The target was an isomaltosyltransferase (ctsY) from Sporosarcina globispora, in a sequence that may represent a single domain: VEYEAEFGVQSGVSTNTNHAGYTGTGFVDGFETLGDNVAFDVSVKAAGTYTMKVRYSSGAGNGSRAIYVNNTKVTDLALPQTTSWDTWGTATFSVSLSTGLNTVKVSYDGTSSLGINFDNIAIV

The starting binder was an antibody Fv: VH: QVQLQESGPGLVKPSETLSLTCTVSGFSITSYHVHWVRQAPGKGLEWLGVIWTAGNTDYNTPFTSRLTISVDTSKNQFSLKLSSVTAADTAVYYCARQWYAYNYGPFDYWGQGTLVTVSS VL: EIVLTQSPDFQSVTPKEKVTITCRASQSIGSSLHWYQQKPDQSPKLLIKRASQSISGIPSRFSGSGSGTDFTLTINSLEAEDAATYYCHQSYKRPLTFGQGTKLEIK

Predicted complex (target, then binder):
Amino acid sequence: VEYEAEFGVQSGVSTNTNHAGYTGTGFVDGFETLGDNVAFDVSVKAAGTYTMKVRYSSGAGNGSRAIYVNNTKVTDLALPQTTSWDTWGTATFSVSLSTGLNTVKVSYDGTSSLGINFDNIAIV
Amino acid sequence: QVQLQESGPGLVKPSETLSLTCTVSGFSITSYHVHWVRQAPGKGLEWLGVIWTAGNTDYNTPFTSRLTISVDTSKNQFSLKLSSVTAADTAVYYCARQWYAYNYGPFDYWGQGTLVTVSS
Amino acid sequence: EIVLTQSPDFQSVTPKEKVTITCRASQSIGSSLHWYQQKPDQSPKLLIKRASQSISGIPSRFSGSGSGTDFTLTINSLEAEDAATYYCHQSYKRPLTFGQGTKLEIK
Repeated sequence: VEYEAEFGVQSGVSTNTNHAGYTGTGFVDGFETLGDNVAFDVSVKAAGTYTMKVRYSSGAGNGSRAIYVNNTKVTDLALPQTTSWDTWGTATFSVSLSTGLNTVKVSYDGTSSLGINFDNIAIV
Repeated sequence: QVQLQESGPGLVKPSETLSLTCTVSGFSITSYHVHWVRQAPGKGLEWLGVIWTAGNTDYNTPFTSRLTISVDTSKNQFSLKLSSVTAADTAVYYCARQWYAYNYGPFDYWGQGTLVTVSS
Repeated sequence: EIVLTQSPDFQSVTPKEKVTITCRASQSIGSSLHWYQQKPDQSPKLLIKRASQSISGIPSRFSGSGSGTDFTLTINSLEAEDAATYYCHQSYKRPLTFGQGTKLEIK
């Protein structure tokens, strides 16, 4: 299941279309202030460990974003440099999800770096 | 105290290479991208290019064959080289910084600028 | 490339009046439009970022508005020190471009 970034609950960020190759109707950028994020309601039928992936672009270098699940930080997800701002990469992480609804956030916090374009997040 | 300061020769002969440095202080060079912008006398501003914190560059299209932007992190210095100059390259050259969290963004601090005259 | 067209090219203004400068983009740039002030023999200084966001240390008489293609810089109650050339700048797409400038002079 893919969750398009532009349809997540956006805080401090915005949807743009100024780079090619995104899925859906756009991508999210503007992670500029601590706490800026996109949140998703991710529902699973069974508690367990899931692999999730982020589709992104990081044209200025090796970026990173914090991942929160149910308001608890899970990881600082590395987002290796992409060839350009119009080139998209994928980064994966493991996460424990509870049965039913989980809130997953991709966030700019004190350990995050660089501008990135965030296209979607998915359970692998 | 954020400071960017351009330096280099004020006079360059046609067909030669213009070479400038921008020395920075008061901020971490890993937190800001550095751009070069020029302004011909009495004219507006022209973006030349950027060096990203990872060291890769983007150049304005007319300059891609002539322009090199680089960084020496041990000296907090950025360099600009523009080859094969003509009188049209006479301008005040500025370096300017951009917060690293933007893709492209505003330039919040600029150097004082240095005039380079291309003259035979 | 995205062309930014400013209006007017110059204006002679009286202190304490409201001044409006416009910038029109040749295509939509969202809010990725910034304003700079350049006094004679000085480097540009950032006044407004992202169309309307204020900058610490810039007098509150400076404000910005607009999105998409039409943007405005407003100086409420002009002061003599505001005589300068003003530039808009887009950071939406490379190459980054500037408007041609608007020169304000004091009457």

The site combined target strand residues, including N16, D29, Y108 and N117, with loops bearing T17–H19, G30–E32, G59–G61, Q81, W85 and S113–G115. Below, HC and LC mark the binder's heavy and light chains, each numbered sequentially. All structures were computer-generated, and effects on binding were predicted from them rather than measured.

For the first candidate, HC A101F, predicted binding became worse. This CDR-H3 alanine had made only glancing contact with target F31, E32, Y108, L114 and G115. With phenylalanine the complex could not be placed reliably, perhaps because the ring needed more room than these residues left. The starting design remained the baseline.

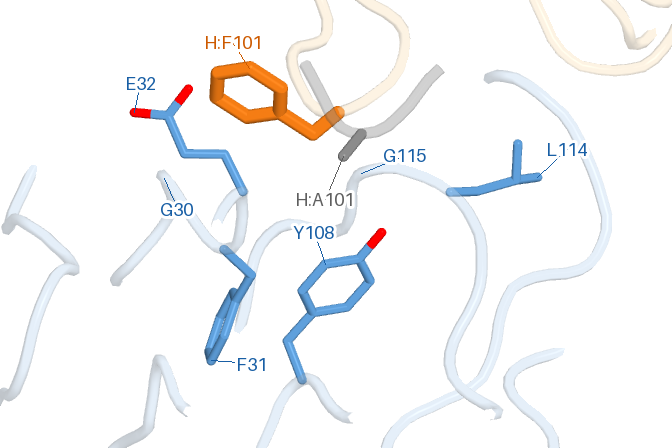
HC A101F is shown near target F31, E32, Y108 and L114, with the old side chain gray, the new one orange and target residues blue. Here and below, any dashes link polar atoms that lie close in one sampled model; the text counts only contacts that most of the models share.

When HC H33V and HC N56S were introduced into the baseline, modelled binding declined. HC H33 in CDR-H1 had only grazed target A60 and L114, whereas HC N56 in CDR-H2 had hydrogen-bonded to target Q81 and the G59 backbone. The shorter serine may have fallen out of reach, but the pose was uncertain and the two effects were inseparable. Neither mutation was kept.

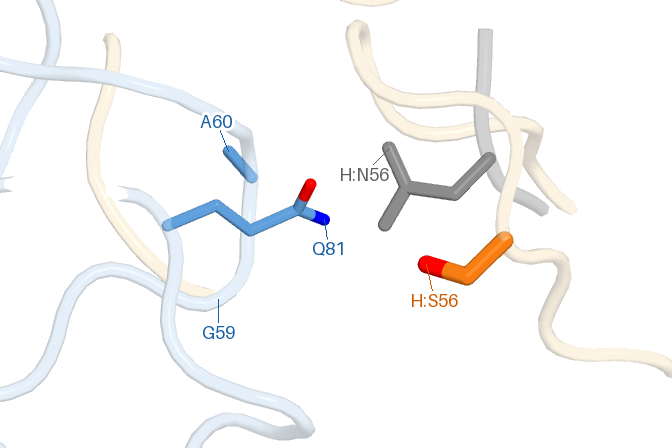
HC N56S is shown with target G59, A60 and Q81.

The prediction for HC H33Y with HC A101G was improved binding. The tyrosine packed against target A60 and hydrogen-bonded to the G115 backbone, while the glycine formed main-chain hydrogen bonds with target G30 and F31. Both positions had previously been marginal, and removing the methyl group plausibly let CDR-H3 approach more closely. Elsewhere, HC T53 and HC A54 gained bonds to the target A60 backbone, and HC W99 bonded to target E32. In exchange, HC Y100 lost its packing on target S113 and its backbone bond to G115, and LC R50 lost its salt bridge to target E32. The pair entered the baseline with the credit undivided.

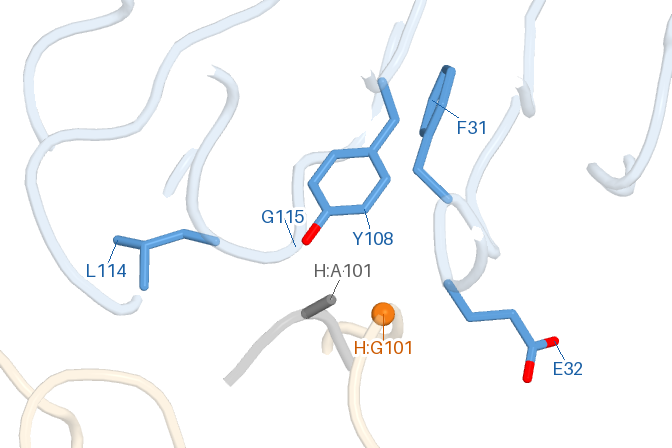
HC A101G is shown among target F31, E32, Y108, L114 and G115.

In the case of HC A54E with HC N103I, predicted binding became far worse. HC A54 had shared a backbone bond with target A60, and HC N103 in CDR-H3 had hydrogen-bonded to target N18, H19 and N117 while resting against W85. An isoleucine side chain cannot make such bonds, and glutamate added bulk and charge beside a close backbone contact. Without a dependable pose, either explanation remained possible, and both mutations were dropped.

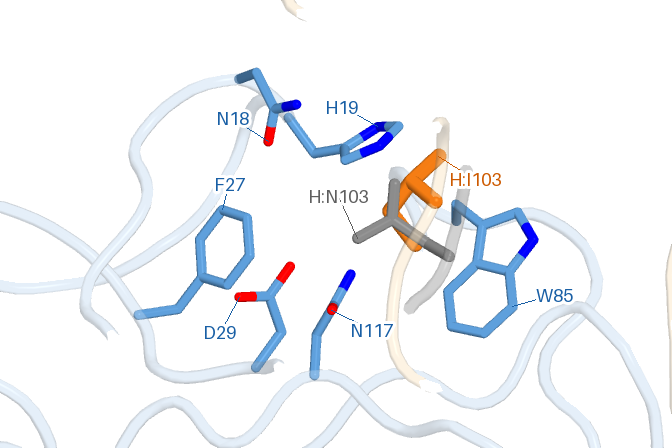
HC N103I is shown with target N18, H19, D29, W85 and N117.

Introducing HC T53F and HC N56H caused a steep decline in computed binding. In the baseline, these CDR-H2 residues had hydrogen-bonded to the target, threonine to the A60 backbone and asparagine to Q81 and the G59 backbone. Rings may have fitted poorly where compact polar groups had been, although the resulting structure was too uncertain to show this. The baseline stood.

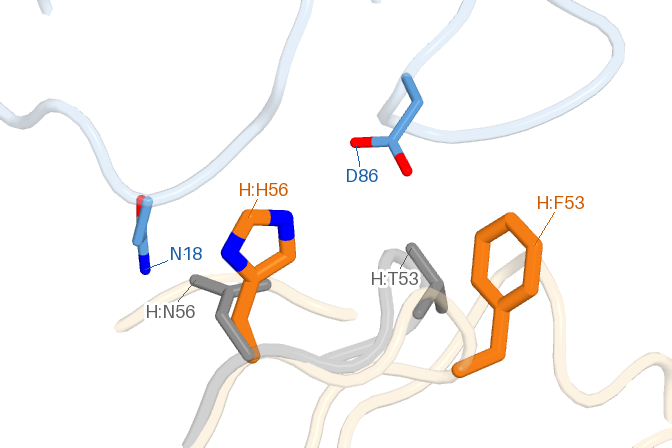
HC N56H and HC T53F are shown with target N18 and D86, the old binder superimposed on the new pose.

Modelling of HC W52Y indicated severely impaired binding. The CDR-H2 tryptophan had lain against target A60 and W85, and no reliable arrangement emerged with tyrosine. Because this mutation came alone, it suggested that aromatic character was insufficient and that the broader indole surface mattered. Tryptophan was retained.

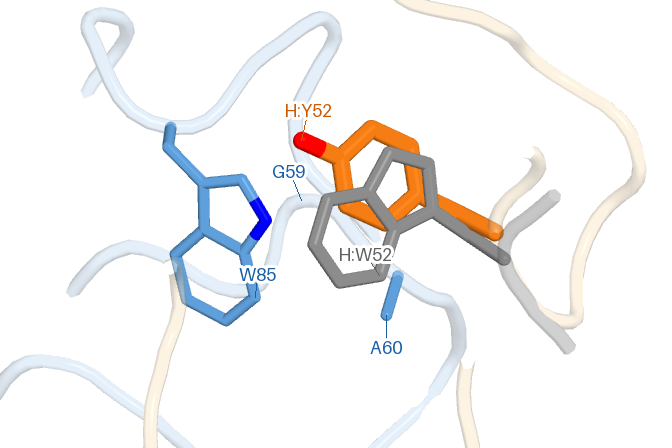
HC W52Y is shown beside target G59, A60 and W85.

As for HC A54S with LC S32D, predicted binding became better. HC S54 preserved the main-chain bond with target A60, and its hydroxyl allowed further bonds to that backbone and to Q81. In CDR-L1, aspartate turned a faint contact with target N16 into a hydrogen bond. These gains apparently outweighed the loss of the HC N56 bonds to target G59 and Q81, and both mutations were carried forward.

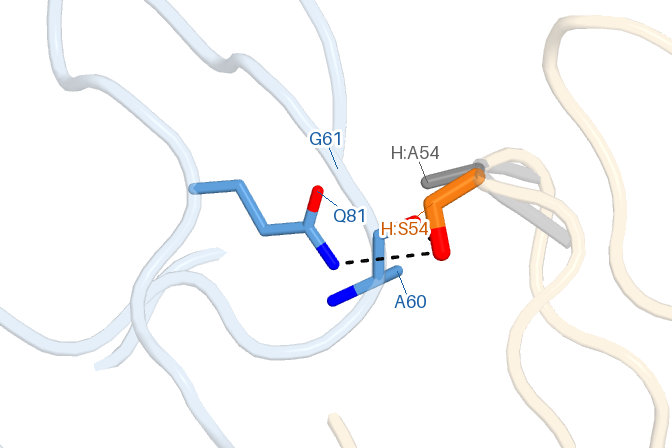
HC A54S is shown with target A60, G61 and Q81.

When HC N103M and LC R50T were placed in this baseline, expected binding fell sharply. HC N103 had bonded to target N18, H19, D29 and N117 and packed against W85, while LC R50 in CDR-L2 had bonded to target S14. Methionine lacks the polar amide and threonine lacks arginine's reach, so either could have been responsible. The candidate had no trustworthy pose and was set aside.

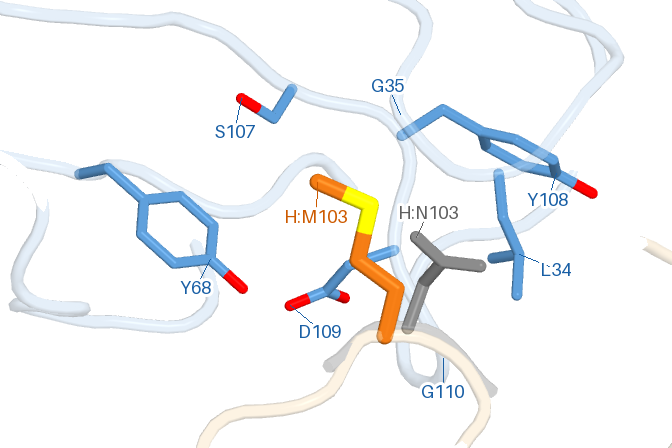
HC N103M is shown with target L34, Y68, Y108 and D109, the old binder superimposed on the new pose.

The calculation for HC S54A with HC Y102F gave greatly impaired binding. Each mutation removed a hydroxyl. The serine had bonded to target Q81 and the A60 backbone, and the CDR-H3 tyrosine had bonded to target E32 while packing against G30 and E32. Lost hydrogen bonding was a reasonable explanation, though the new contacts could not be established. The baseline was unchanged.

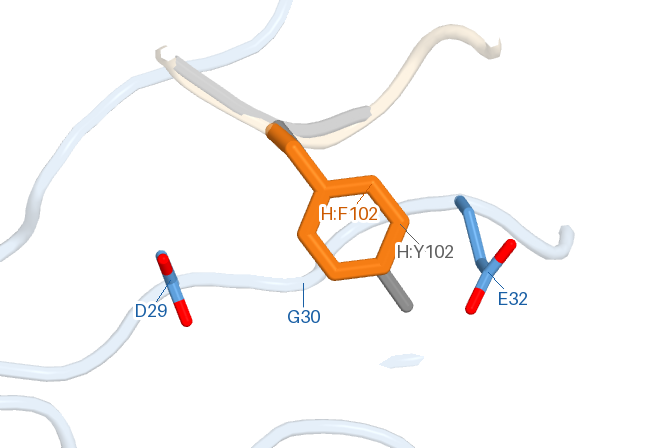
HC Y102F is shown with target D29, G30 and E32.

With HC S54A paired instead with HC Y102H, predicted binding was worse than the baseline. The same contacts were at stake and the pose was again unreliable, but the penalty was smaller. Since both candidates shared HC S54A, polar histidine seemed better tolerated than phenylalanine beside target E32. This pair was also discarded.

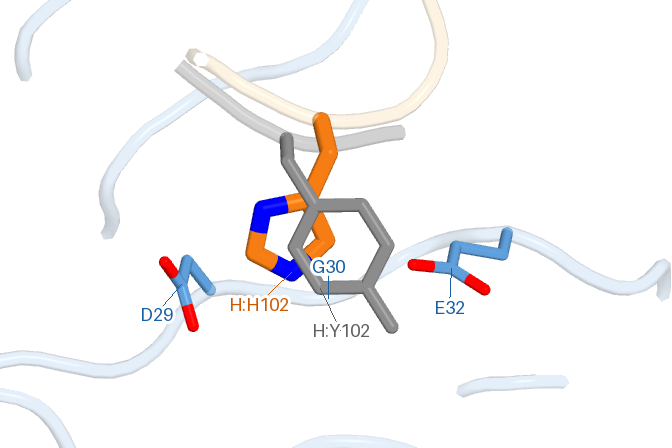
HC Y102H is shown with target D29, G30 and E32.

On introduction of HC N103S and LC Y92W, modelled binding improved greatly. Serine gave up the asparagine's bonds to target N18, D29 and N117, kept the bond to H19, and packed against H19 and W85. In CDR-L3, tryptophan replaced tyrosine's hydrogen bond to target T17 with packing, while preserving the packing and backbone bond at N18. HC Y102 also gained contact with target D29. A closer fit may have more than repaid the lost bonds, but neither mutation was tested alone. Both joined the baseline.

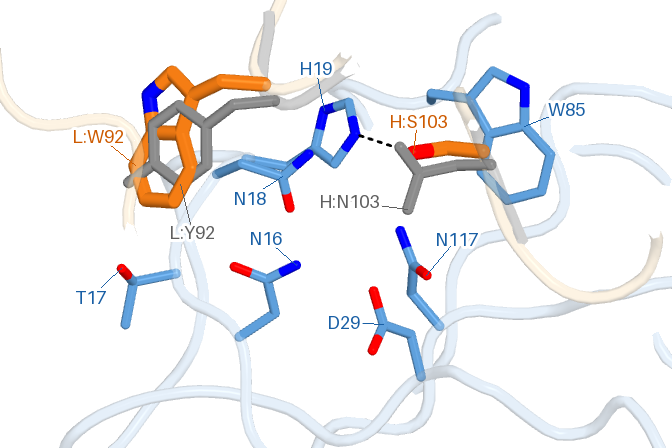
HC N103S and LC Y92W are shown with target T17, N18, H19, D29 and W85.

The forecast for HC Y33N with LC D32T was impaired binding. Asparagine scarcely reached target A60, where the ring had packed, and threonine merely brushed target N16, where aspartate had bonded. The backbone bond from HC G101 to target G30 also disappeared, as did a salt bridge from framework residue LC K49 to target E32. New packing of HC Y104 against target H19 apparently did not compensate, and the pair was rejected.

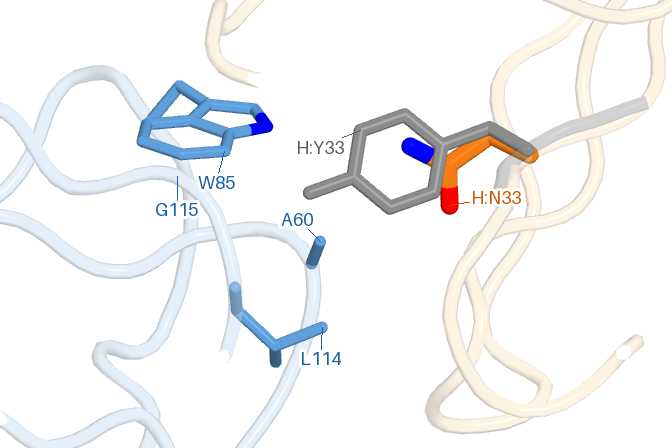
HC Y33N is shown with target A60, W85, L114 and G115.

When it came to HC S54R, predicted binding became much worse. Arginine packed against target G61 and Q81 and still bonded to Q81, as HC N56 now did again, but the serine's bonds to the target A60 backbone were gone. Farther away, HC Y100 lost its packing and hydrogen bond at target L114, and LC D32 lost its bond to target N16. The long side chain may have shifted the Fv across the site, and serine was kept.

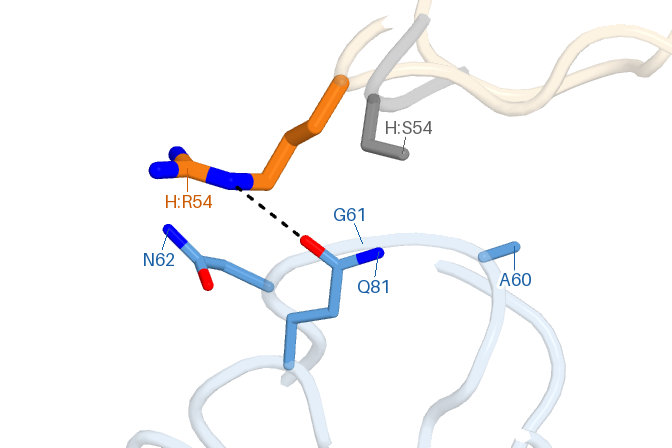
HC S54R is shown with target A60, G61, N62 and Q81.

When LC D32P was introduced, computed binding declined. Aspartate had hydrogen-bonded to target N16, whereas proline, which has no polar side-chain group, made no consistent target contact. This isolated change supported a role for that bond, although proline might also have altered the loop. It was not adopted.

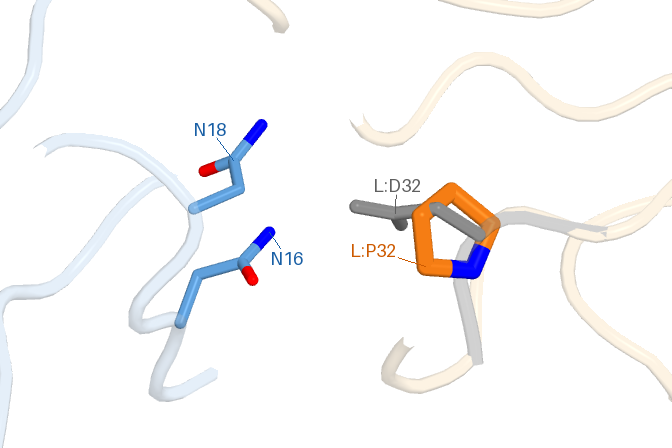
LC D32P is shown near target N16 and N18.

The best design overall carried HC H33Y, A54S, A101G and N103S with LC S32D and Y92W. Its interface was modelled with confidence, and its predicted binding was far better than that of the start.

Its sequence was: VH: QVQLQESGPGLVKPSETLSLTCTVSGFSITSYYVHWVRQAPGKGLEWLGVIWTSGNTDYNTPFTSRLTISVDTSKNQFSLKLSSVTAADTAVYYCARQWYGYSYGPFDYWGQGTLVTVSS VL: EIVLTQSPDFQSVTPKEKVTITCRASQSIGSDLHWYQQKPDQSPKLLIKRASQSISGIPSRFSGSGSGTDFTLTINSLEAEDAATYYCHQSWKRPLTFGQGTKLEIK

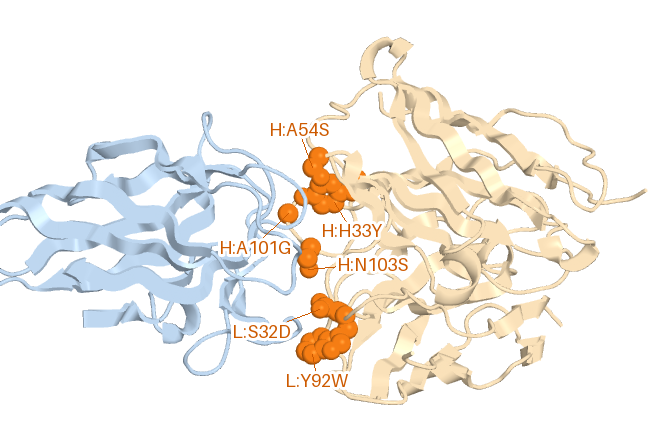
The whole final complex is shown with the target pale blue, the binder pale orange and side chains that differ from the start as orange spheres.

Taken together, the predictions favored broad aromatic side chains for packing and small residues where the binder came close to the target. Around target A60, they preferred HC Y33 and HC W52, the latter also reaching W85, with compact hydroxyl-bearing HC T53 and HC S54 bonding to the backbone. In CDR-H3, the favored arrangement set HC Y100 against target Y108 and L114, HC G101 against the G30 backbone, HC W99 and HC Y102 in hydrogen bonds with E32, and small, polar HC S103 beside H19 and W85. The light chain supplied a hydrogen-bond acceptor, LC D32, for target N16, a large ring, LC W92, for T17 and N18, and a positive charge, LC K49, for E32.

Single mutations argued against bulk at HC 54 and HC 101, a smaller ring at HC 52, and proline at LC 32. Less directly, because the changes came in pairs, the predictions disfavored hydrophobic side chains at HC 103, small ones at HC 33, rings at HC 53 and HC 56, and loss of the hydroxyls at HC 54 and HC 102.